A phenylalanine in a loop, flanked by aspartates and lying just beyond a run of aliphatic residues, marked the site on the target, a BMC domain-containing protein from Clostridium. Every structure and binding outcome described here came from prediction, and nothing was measured.

Target sequence: MIKTIGMIELRSIAKGIEATDFMVKASQVEVVFSRTVCPGKYIILISGDVAEVEEAINKGLSISENYVVDKLILPSIYNGLLDGIKGKIIILDFDSIGIMEFSNISSSIVAADISCKSGNVNLLRLRLGMGIGGKSYFIISGDVSSVKEALEAASHGINKKKLISKVLIPSPDKELFKNLI

Starting minibinder: SLPGETDAQMRRRAWLVMLKAGARVGVSRADVRKRFNKYNNEQLRLFLELNPEVAEEVLEEEEEAQQ

The predicted pose of the binder on its target:
């Protein structure tokens, strides 16, 4: 099943709540989440068919006016991306892990999608803004060469000014690995 | 580990769990086999510990199939 993700980030909580209502009335989309994020911002994440997500995002942008901080429409997402966002994690490879950390939310979504499409890696975590000051990060696992290739591909597909750090840990200790998940 | 489980039984269970986990994330049977074959018994036991939900589902399916 081919899915599209849409995102709007706002500096107004009230407008974010209002925009979410208009978006779900305008088209057939799933609200993955609609919630506050630090510092004092609001994030709306939806999924569905590309046409429905585009319609919902266009409506949401209209309602959000000048409160929009960021937006994203990402079509044809990696099949496991939504599960990673929702916290459903499956661990097949634990030879190494890769981590990318971003100063904004949308960059992590794009980078995780690119990473998982470009290498034989698994998405272990994709955390979007909650409890981490509006930053975001993701963790992938796989063999060392696959993780390295995935992180490099993601680095070329995002705005590097938003990238805080990129880390590769070969043969992570089992205690570290267990505590990360 | 399950009580009384031999290494051979553990490896069979790990294979079934890895197949089910792989299917959920779009990893082919061939790629699942490559991963399974590279891991020793200790690593497969860790794999089972790291994927408890899938492991429980496989255990339930095996028990139902024996009825």
């Amino acid at each position: 099943m081919i899915k599209t993700i849409g995102m709007i980030e706002l500096r107004s909580i009230a407008k974010g709540i209002e925009a979410t209502d208009f978006m779900v009335k305008a088209s057939q989309v799933e609200v993955v989440f609609s919630r506050t994020v630090c510092p004092g911002k609001y994030i709306i994440l939806i999924s569905g068919d590309v046409a429905e997500v585009e319609e919902a995002i266009n409506k949401g942008l209209s309602i959000s006016e000048n409160y929009v901080v960021d937006k994203l429409i990402l079509p044809s997402i990696y099949n496991g991306l939504l599960d990673g966002i929702k916290g459903k994690i499956i661990i097949l490879d634990f030879d190494s892990i890769g981590i990318m950390e971003f100063s904004n939310i949308s960059s992590s979504i794009v980078a995780a999608d690119i990473s998982c499409k470009s290498g034989n890696v698994n998405l272990l975590r994709l955390r979007l803004g909650m409890g981490i000051g509006g930053k975001s990060y993701f963790i992938i696992s796989g063999d060392v060469s696959s993780v390295k290739e995935a992180l490099e591909a993601a680095s070329h597909g995002i705005n590097k000014k938003k990238l805080i750090s990129k880390v590769l840990i070969p043969s992570p200790d089992k205690e570290l690995f267990k505590n990360l998940i | 580990s399950l009580p009384g489980e031999t290494d051979a039984q553990m490896r069979r269970r790990a294979w079934l769990v890895m197949l089910k986990a792989g299917a959920r994330v779009g990893v082919s049977r061939a790629d699942v086999r490559k991963r399974f074959n590279k891991y020793n018994n200790e690593q497969l036991r860790l794999f089972l510990e790291l994927n408890p939900e899938v492991a429980e589902e496989v255990l339930e399916e095996e028990e139902e199939a024996q009825q």

That phenylalanine was F94. The binder had 67 residues, and all target residues named here carry higher numbers. Initially, binder residues Y39, Q43, L46, F47 and L50 surrounded F94, while R24 and V25 rested on target I90. Binder R35, K38 and E49 formed salt bridges with target D93, D95 and K178, respectively. Each mutant was built from and compared with the baseline, meaning the best design so far.

## Mutant 1: F47D, N51Q

In the binder's third helix, F47D replaced a ring lying against target I91, L92 and F94. N51Q lengthened a loop residue that touched I91 and hydrogen-bonded to its backbone. The pair was predicted to be strongly deleterious, and no reliable complex emerged. Burying a carboxylate among nonpolar side chains was probably costly, although the glutamine may have contributed.

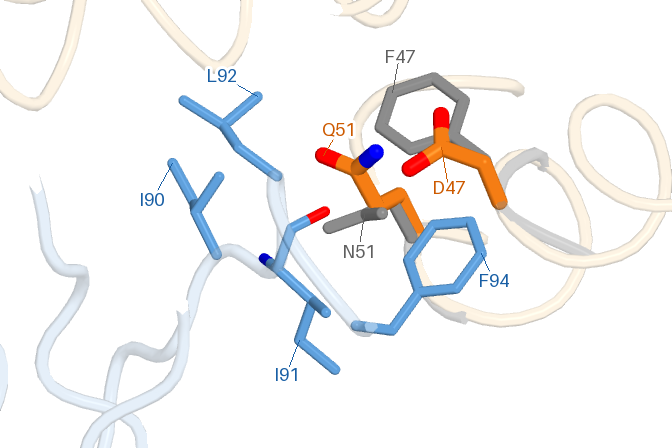
F47D and N51Q are laid onto the earlier pose near I90, I91, L92 and F94, with old side chains gray, new ones orange and target residues blue. Each close-up shows one of several predicted models, with close polar atoms joined by dashes; only those that persist from model to model count as bonds in the text.

## Mutant 2: L46F, F47Y, L50I

These substitutions reshaped the third helix, where L46 had touched target F94 and K174, F47 had covered I91, L92 and F94, and L50 had met I91, F94 and F177. Predicted to be beneficial, the combination became the baseline.

F46 kept the leucine's partners and also reached F177 and K178 in a target helix. Y47 preserved the ring's packing and hydrogen-bonded to the I91 backbone, while N51 lost its own bond there. I50 traded F94 for I181. Elsewhere, binder Y39 gained packing and a hydrogen bond with D95, and E42 formed a salt bridge with K174. Broader nonpolar coverage plausibly helped, though no substitution could be credited alone.

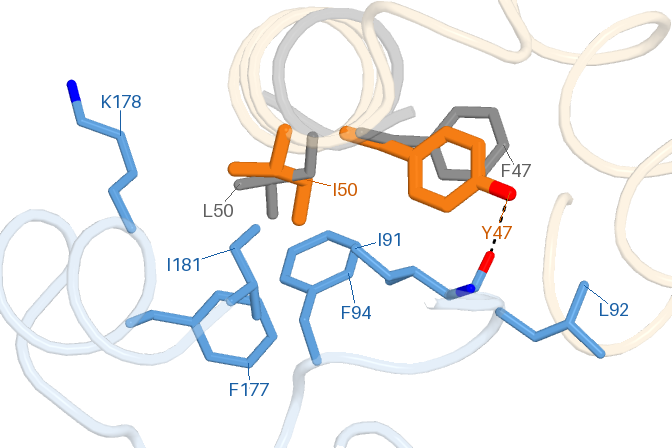
L50I and F47Y are shown with target I91, L92, F94, F177, K178 and I181.

## Mutant 3: R35E, F46Y

R35E reversed the charge of a second-helix residue that lay against target L92 and paired with D93. F46Y added a hydroxyl to the ring contacting F94, K174, F177 and K178. The predicted effect was severely deleterious, leaving the binder without a dependable placement. Repulsion between the glutamate and the loop's aspartates was a likely cause.

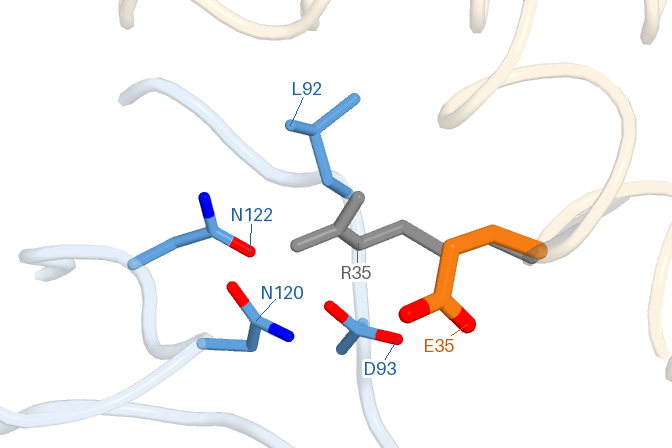
R35E is overlaid on the earlier pose beside target L92, D93, N120 and N122.

## Mutant 4: G22W, Y39W, Y47I

G22W enlarged a first-helix glycine that only grazed target L92. Y39W replaced a loop tyrosine touching F94 and hydrogen-bonding to D95, and Y47I removed the ring along I91, L92 and F94. Together they were predicted to be highly deleterious, and no convincing pose remained. Both tyrosine hydroxyls were gone, and the tryptophans may have needed more room than was available.

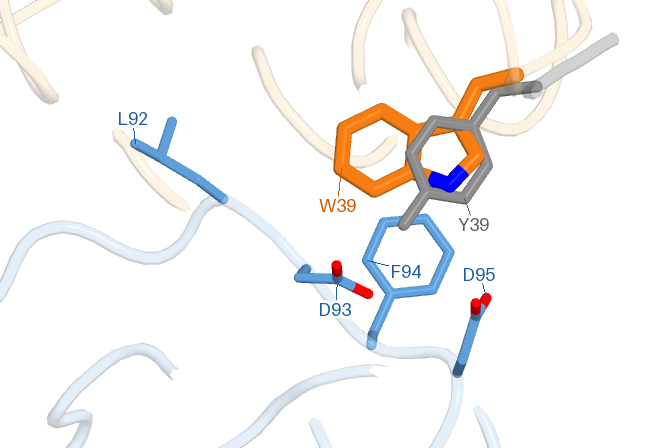
Y39W appears beside target L92, D93, F94 and D95.

## Mutant 5: V25N, R35S, N51Y

V25N made the first helix's contact with target I90 polar, R35S shortened the side chain reaching L92 and D93, and N51Y enlarged a residue touching I91. This mutant was predicted to be strongly deleterious. Its docking was too uncertain to interpret, but serine could not have maintained the D93 salt bridge, which may have mattered.

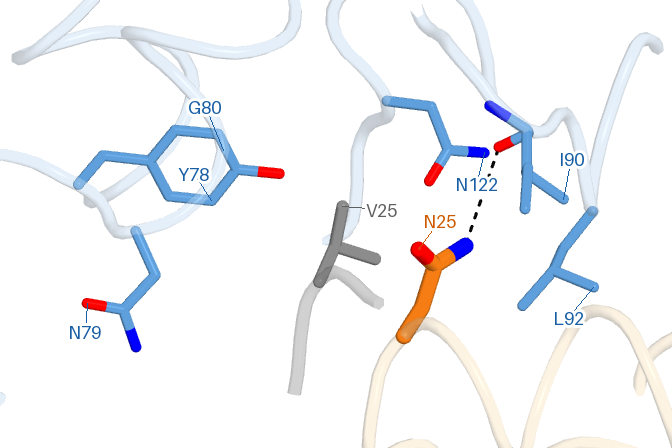
V25N is shown with target residues including Y78, I90, L92 and N122.

## Mutant 6: V25I, R35Q, E49P

V25I added bulk against target I90, R35Q neutralized the partner of D93, and E49P replaced the third-helix glutamate paired with K178. The set was predicted to be very deleterious, with no trustworthy bound arrangement. Besides the loss of complementary charges, proline may have distorted the helix, since it lacks the amide hydrogen used in helical hydrogen bonding.

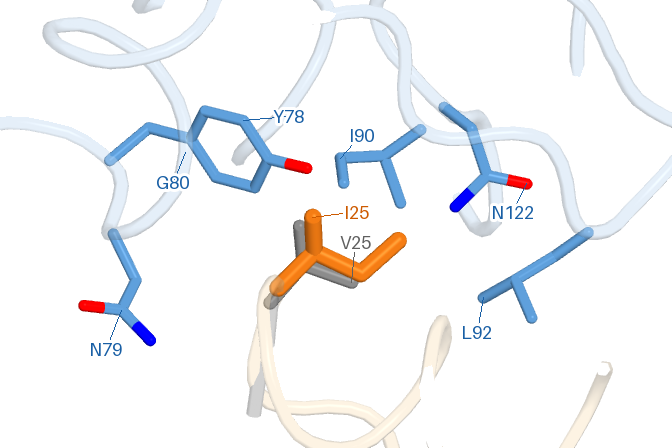
V25I is superimposed on the earlier pose near target Y78, I90, L92 and N122.

## Mutant 7: F46N, I50V

F46N put a small amide in place of the ring touching target F94, K174, F177 and K178. One helical turn away, I50V trimmed the side chain against I91, F177 and I181. A large deleterious effect was predicted, and the binder could not be placed reliably. Shrinking both neighbours probably left this nonpolar patch poorly covered.

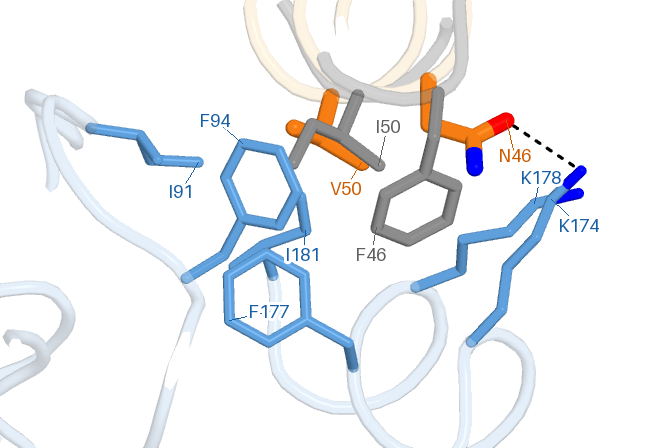
I50V and F46N are shown among target I91, F94, K174, F177, K178 and I181.

## Mutant 8: R24Q, K38Y, I50M

R24Q altered a first-helix contact with target I90, and K38Y removed a second-helix lysine paired with D93 and D95. I50M changed the residue facing I91, F177 and I181. These substitutions were predicted to be sharply deleterious and gave no credible complex. Tyrosine could not supply the lysine's charge, and flexible methionine may have fitted less snugly than branched isoleucine.

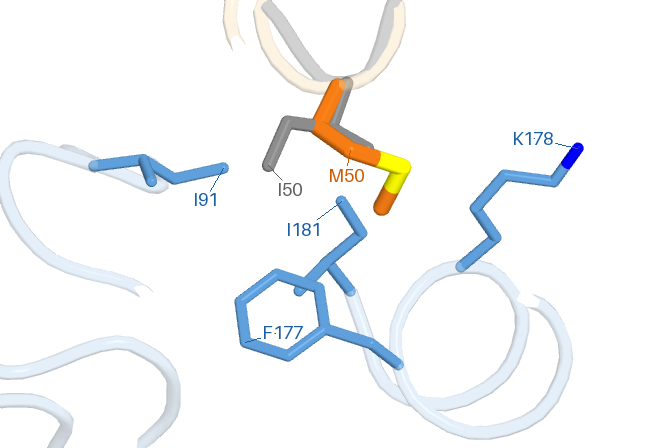
I50M is laid onto the earlier pose beside target I91, F177, K178 and I181.

## Mutant 9: R35W, F46Y

R35W placed an indole where arginine had touched target L92 and paired with D93, while F46Y modified the ring against F94, K174, F177 and K178. The pair was predicted to be deleterious, so the baseline stayed.

W35 lay against L92, D93 and N122 without a salt bridge. Y46 retained the ring's contacts and hydrogen-bonded to the K174 backbone. Binder K38 lost its pairing with D93, and Y39 its packing on D95, so the new contacts apparently failed to offset losses at the aspartates. Mutant 3 differed only at position 35 and fared worse, suggesting that a large neutral residue was better tolerated there than an acid.

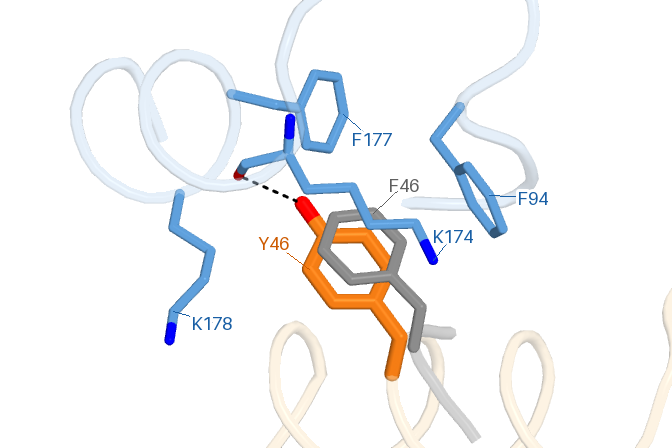
F46Y appears with target F94, K174, F177 and K178.

## Mutant 10: Y39F, F46Y, Y47F

Only hydroxyl groups changed among the rings around target F94. Y39F and Y47F removed them from residues hydrogen-bonded to D95 and the I91 backbone, respectively, while F46Y added one near K174. The result was predicted to be strongly deleterious, with no well-defined pose. Since Y46 had been compatible with docking in mutant 9, the missing hydroxyls were plausible contributors.

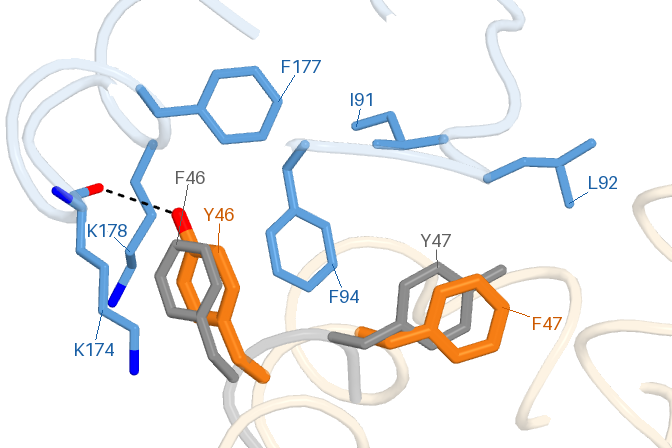
F46Y and Y47F are shown with target I91, L92, F94, K174, F177 and K178.

## Mutant 11: R24A, Y39M, F46E

R24A cut back a side chain resting on target I90, and Y39M replaced the tyrosine at F94 and D95. F46E introduced an acid where the ring had met F94, K174, F177 and K178. Predicted to be severely deleterious, the mutant lacked a reliable binding mode. Despite the nearby lysines, position 46 seemed to need a nonpolar surface, although the other substitutions clouded that inference.

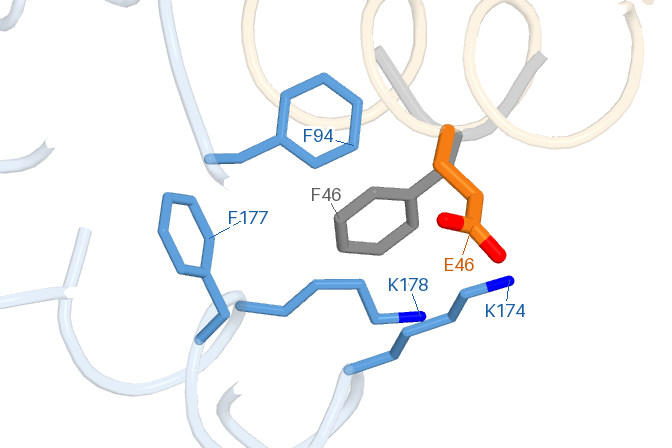
F46E is overlaid on the earlier pose among target F94, K174, F177 and K178.

## Mutant 12: G22Y, K38N, E42W

G22Y added a ring where glycine had brushed target L92. K38N removed the charge paired with D93 and D95, and E42W removed the third-helix charge paired with K174. The combination was predicted to be highly deleterious, and its placement was uncertain. Lost salt bridges, crowding near L92, or both could have been responsible.

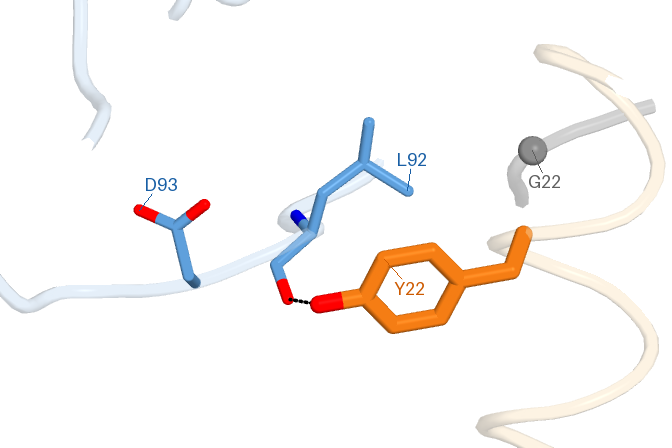
G22Y is shown next to target L92 and D93.

## Mutant 13: V25K, D31L

V25K put a long, positively charged side chain where valine had touched target I90. D31L replaced a second-helix aspartate that had no consistent target contact. The pair was predicted to be strongly beneficial, and both were carried into the baseline.

K25 lay along I90 and L92, while L31 just reached N120. Binder N51 regained its hydrogen bond to the I91 backbone, although V27 lost its packing on L92 and K38 its salt bridge with D93. Lysine's methylene groups can cover nonpolar residues while its charged tip stays hydrated. Both substitutions also shifted the binder's charge in the positive direction, which may have suited the acidic loop, but their contributions were not separated.

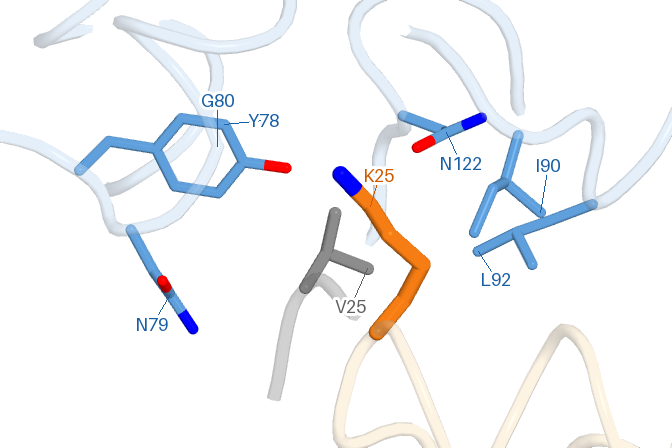
V25K appears with target residues including Y78, I90, L92 and N122.

## Mutant 14: Q43N, F46L

Q43N shortened a third-helix residue touching target F94. F46L restored the original leucine in place of the ring, which now contacted F94, K174 and F177. The predicted outcome was very deleterious.

N43 still touched F94, and L46 met F94, K174 and K178 but missed F177. Packing appeared between binder E42 and K174, I50 and F94, and V54 and I90, yet disappeared between K25 and I90 and between Y39 and D95. The smaller side chains may have let the binder settle into a less favorable fit.

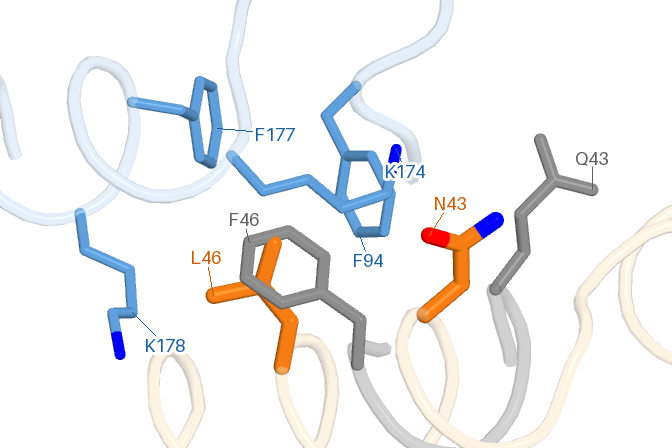
F46L and Q43N are shown beside target F94, K174, F177 and K178.

## Mutant 15: G22A, V27A, V32A

Alanine replaced G22 in the first helix and V27 in the following loop, both in glancing contact with target L92, along with second-helix V32, which had no persistent target contact. These substitutions were predicted to be beneficial and joined the baseline.

A22 and A27 still only skimmed L92, and A32 made no lasting contact, so their own contacts did not explain the gain. Elsewhere, binder K25 acquired a hydrogen bond to N122, and R35 a salt bridge with D95. Alanine favors helices more than glycine or valine does, and may have helped position those side chains.

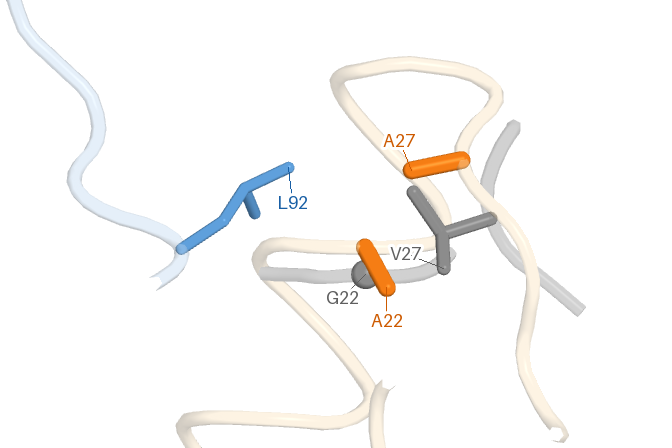
G22A and V27A are shown with target L92.

## Mutant 16: L31V, F46V, N51M

L31V shortened a leucine that by now rested on target N120, and F46V removed the ring against F94, K174 and F177. N51M replaced the amide bonded to the I91 backbone. A strongly deleterious effect was predicted, without a dependable model of the complex. Valine probably lacked the reach for either position, and methionine could not donate the amide's hydrogen bond.

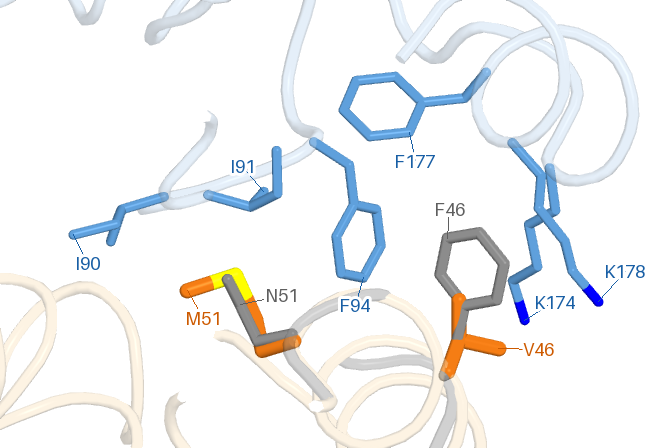
F46V and N51M are laid onto the earlier pose near target I90, I91, F94, K174, F177 and K178.

## Mutant 17: K25V, Y47F

Both substitutions restored starting residues. K25 had spanned target I90 and L92 and hydrogen-bonded to N122, while Y47 had covered I91, L92 and F94 and bonded to the I91 backbone. Reverting them was predicted to be highly deleterious.

V25 touched only I90 and F47 only L92, and neither kept its hydrogen bond. Binder R35 lost its D95 salt bridge but bonded to the N120 backbone, A22 settled against L92, and K38 paired with D93 again. Those gains apparently could not replace the lysine's reach and the tyrosine's anchoring hydroxyl.

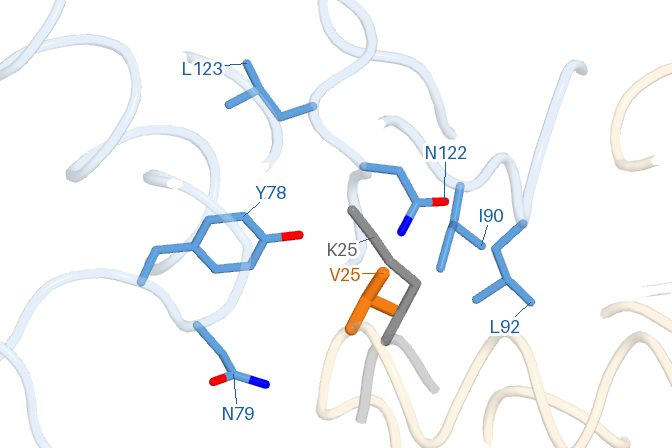
K25V is shown with target residues including Y78, I90, L92 and N122.

## What the predictions favored

The best design overall was mutant 15, predicted to bind far better than the start. It carried G22A, V25K, V27A, D31L, V32A, L46F, F47Y and L50I.

Final sequence: SLPGETDAQMRRRAWLVMLKAAARKGASRALARKRFNKYNNEQLRFYLEINPEVAEEVLEEEEEAQQ

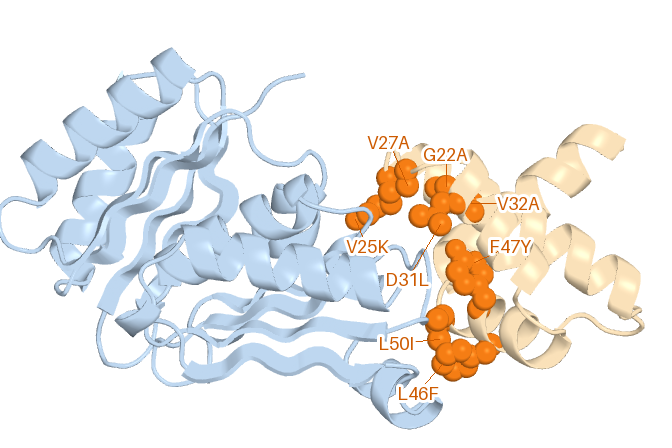
The whole final complex is shown with the target pale blue, the binder pale orange and side chains that differ from the start as orange spheres.

The predictions favored a largely aromatic cradle around target F94, built from binder Y39, Q43, F46 and Y47. Phenylalanine at 46 and isoleucine at 50 extended the nonpolar surface to F177 and I181. Tyrosines at 39 and 47 and asparagine at 51 combined packing with hydrogen bonds to D95 or the target loop's backbone.

Around that core, the models preferred complementary charges, with binder R35 and K38 facing the loop's aspartates and E42 and E49 facing K174 and K178. They also favored lysine at 25, reaching across I90 and L92 to N122, together with leucine at 31 and alanines at 22, 27 and 32.

Designs were predicted to fare worse when they removed those charges or the tyrosine hydroxyls, put small or acidic residues at 46 or 47, crowded position 22 with a ring, or placed proline in the third helix. Because every mutant combined substitutions, these preferences were better supported as combinations than as rules for single positions.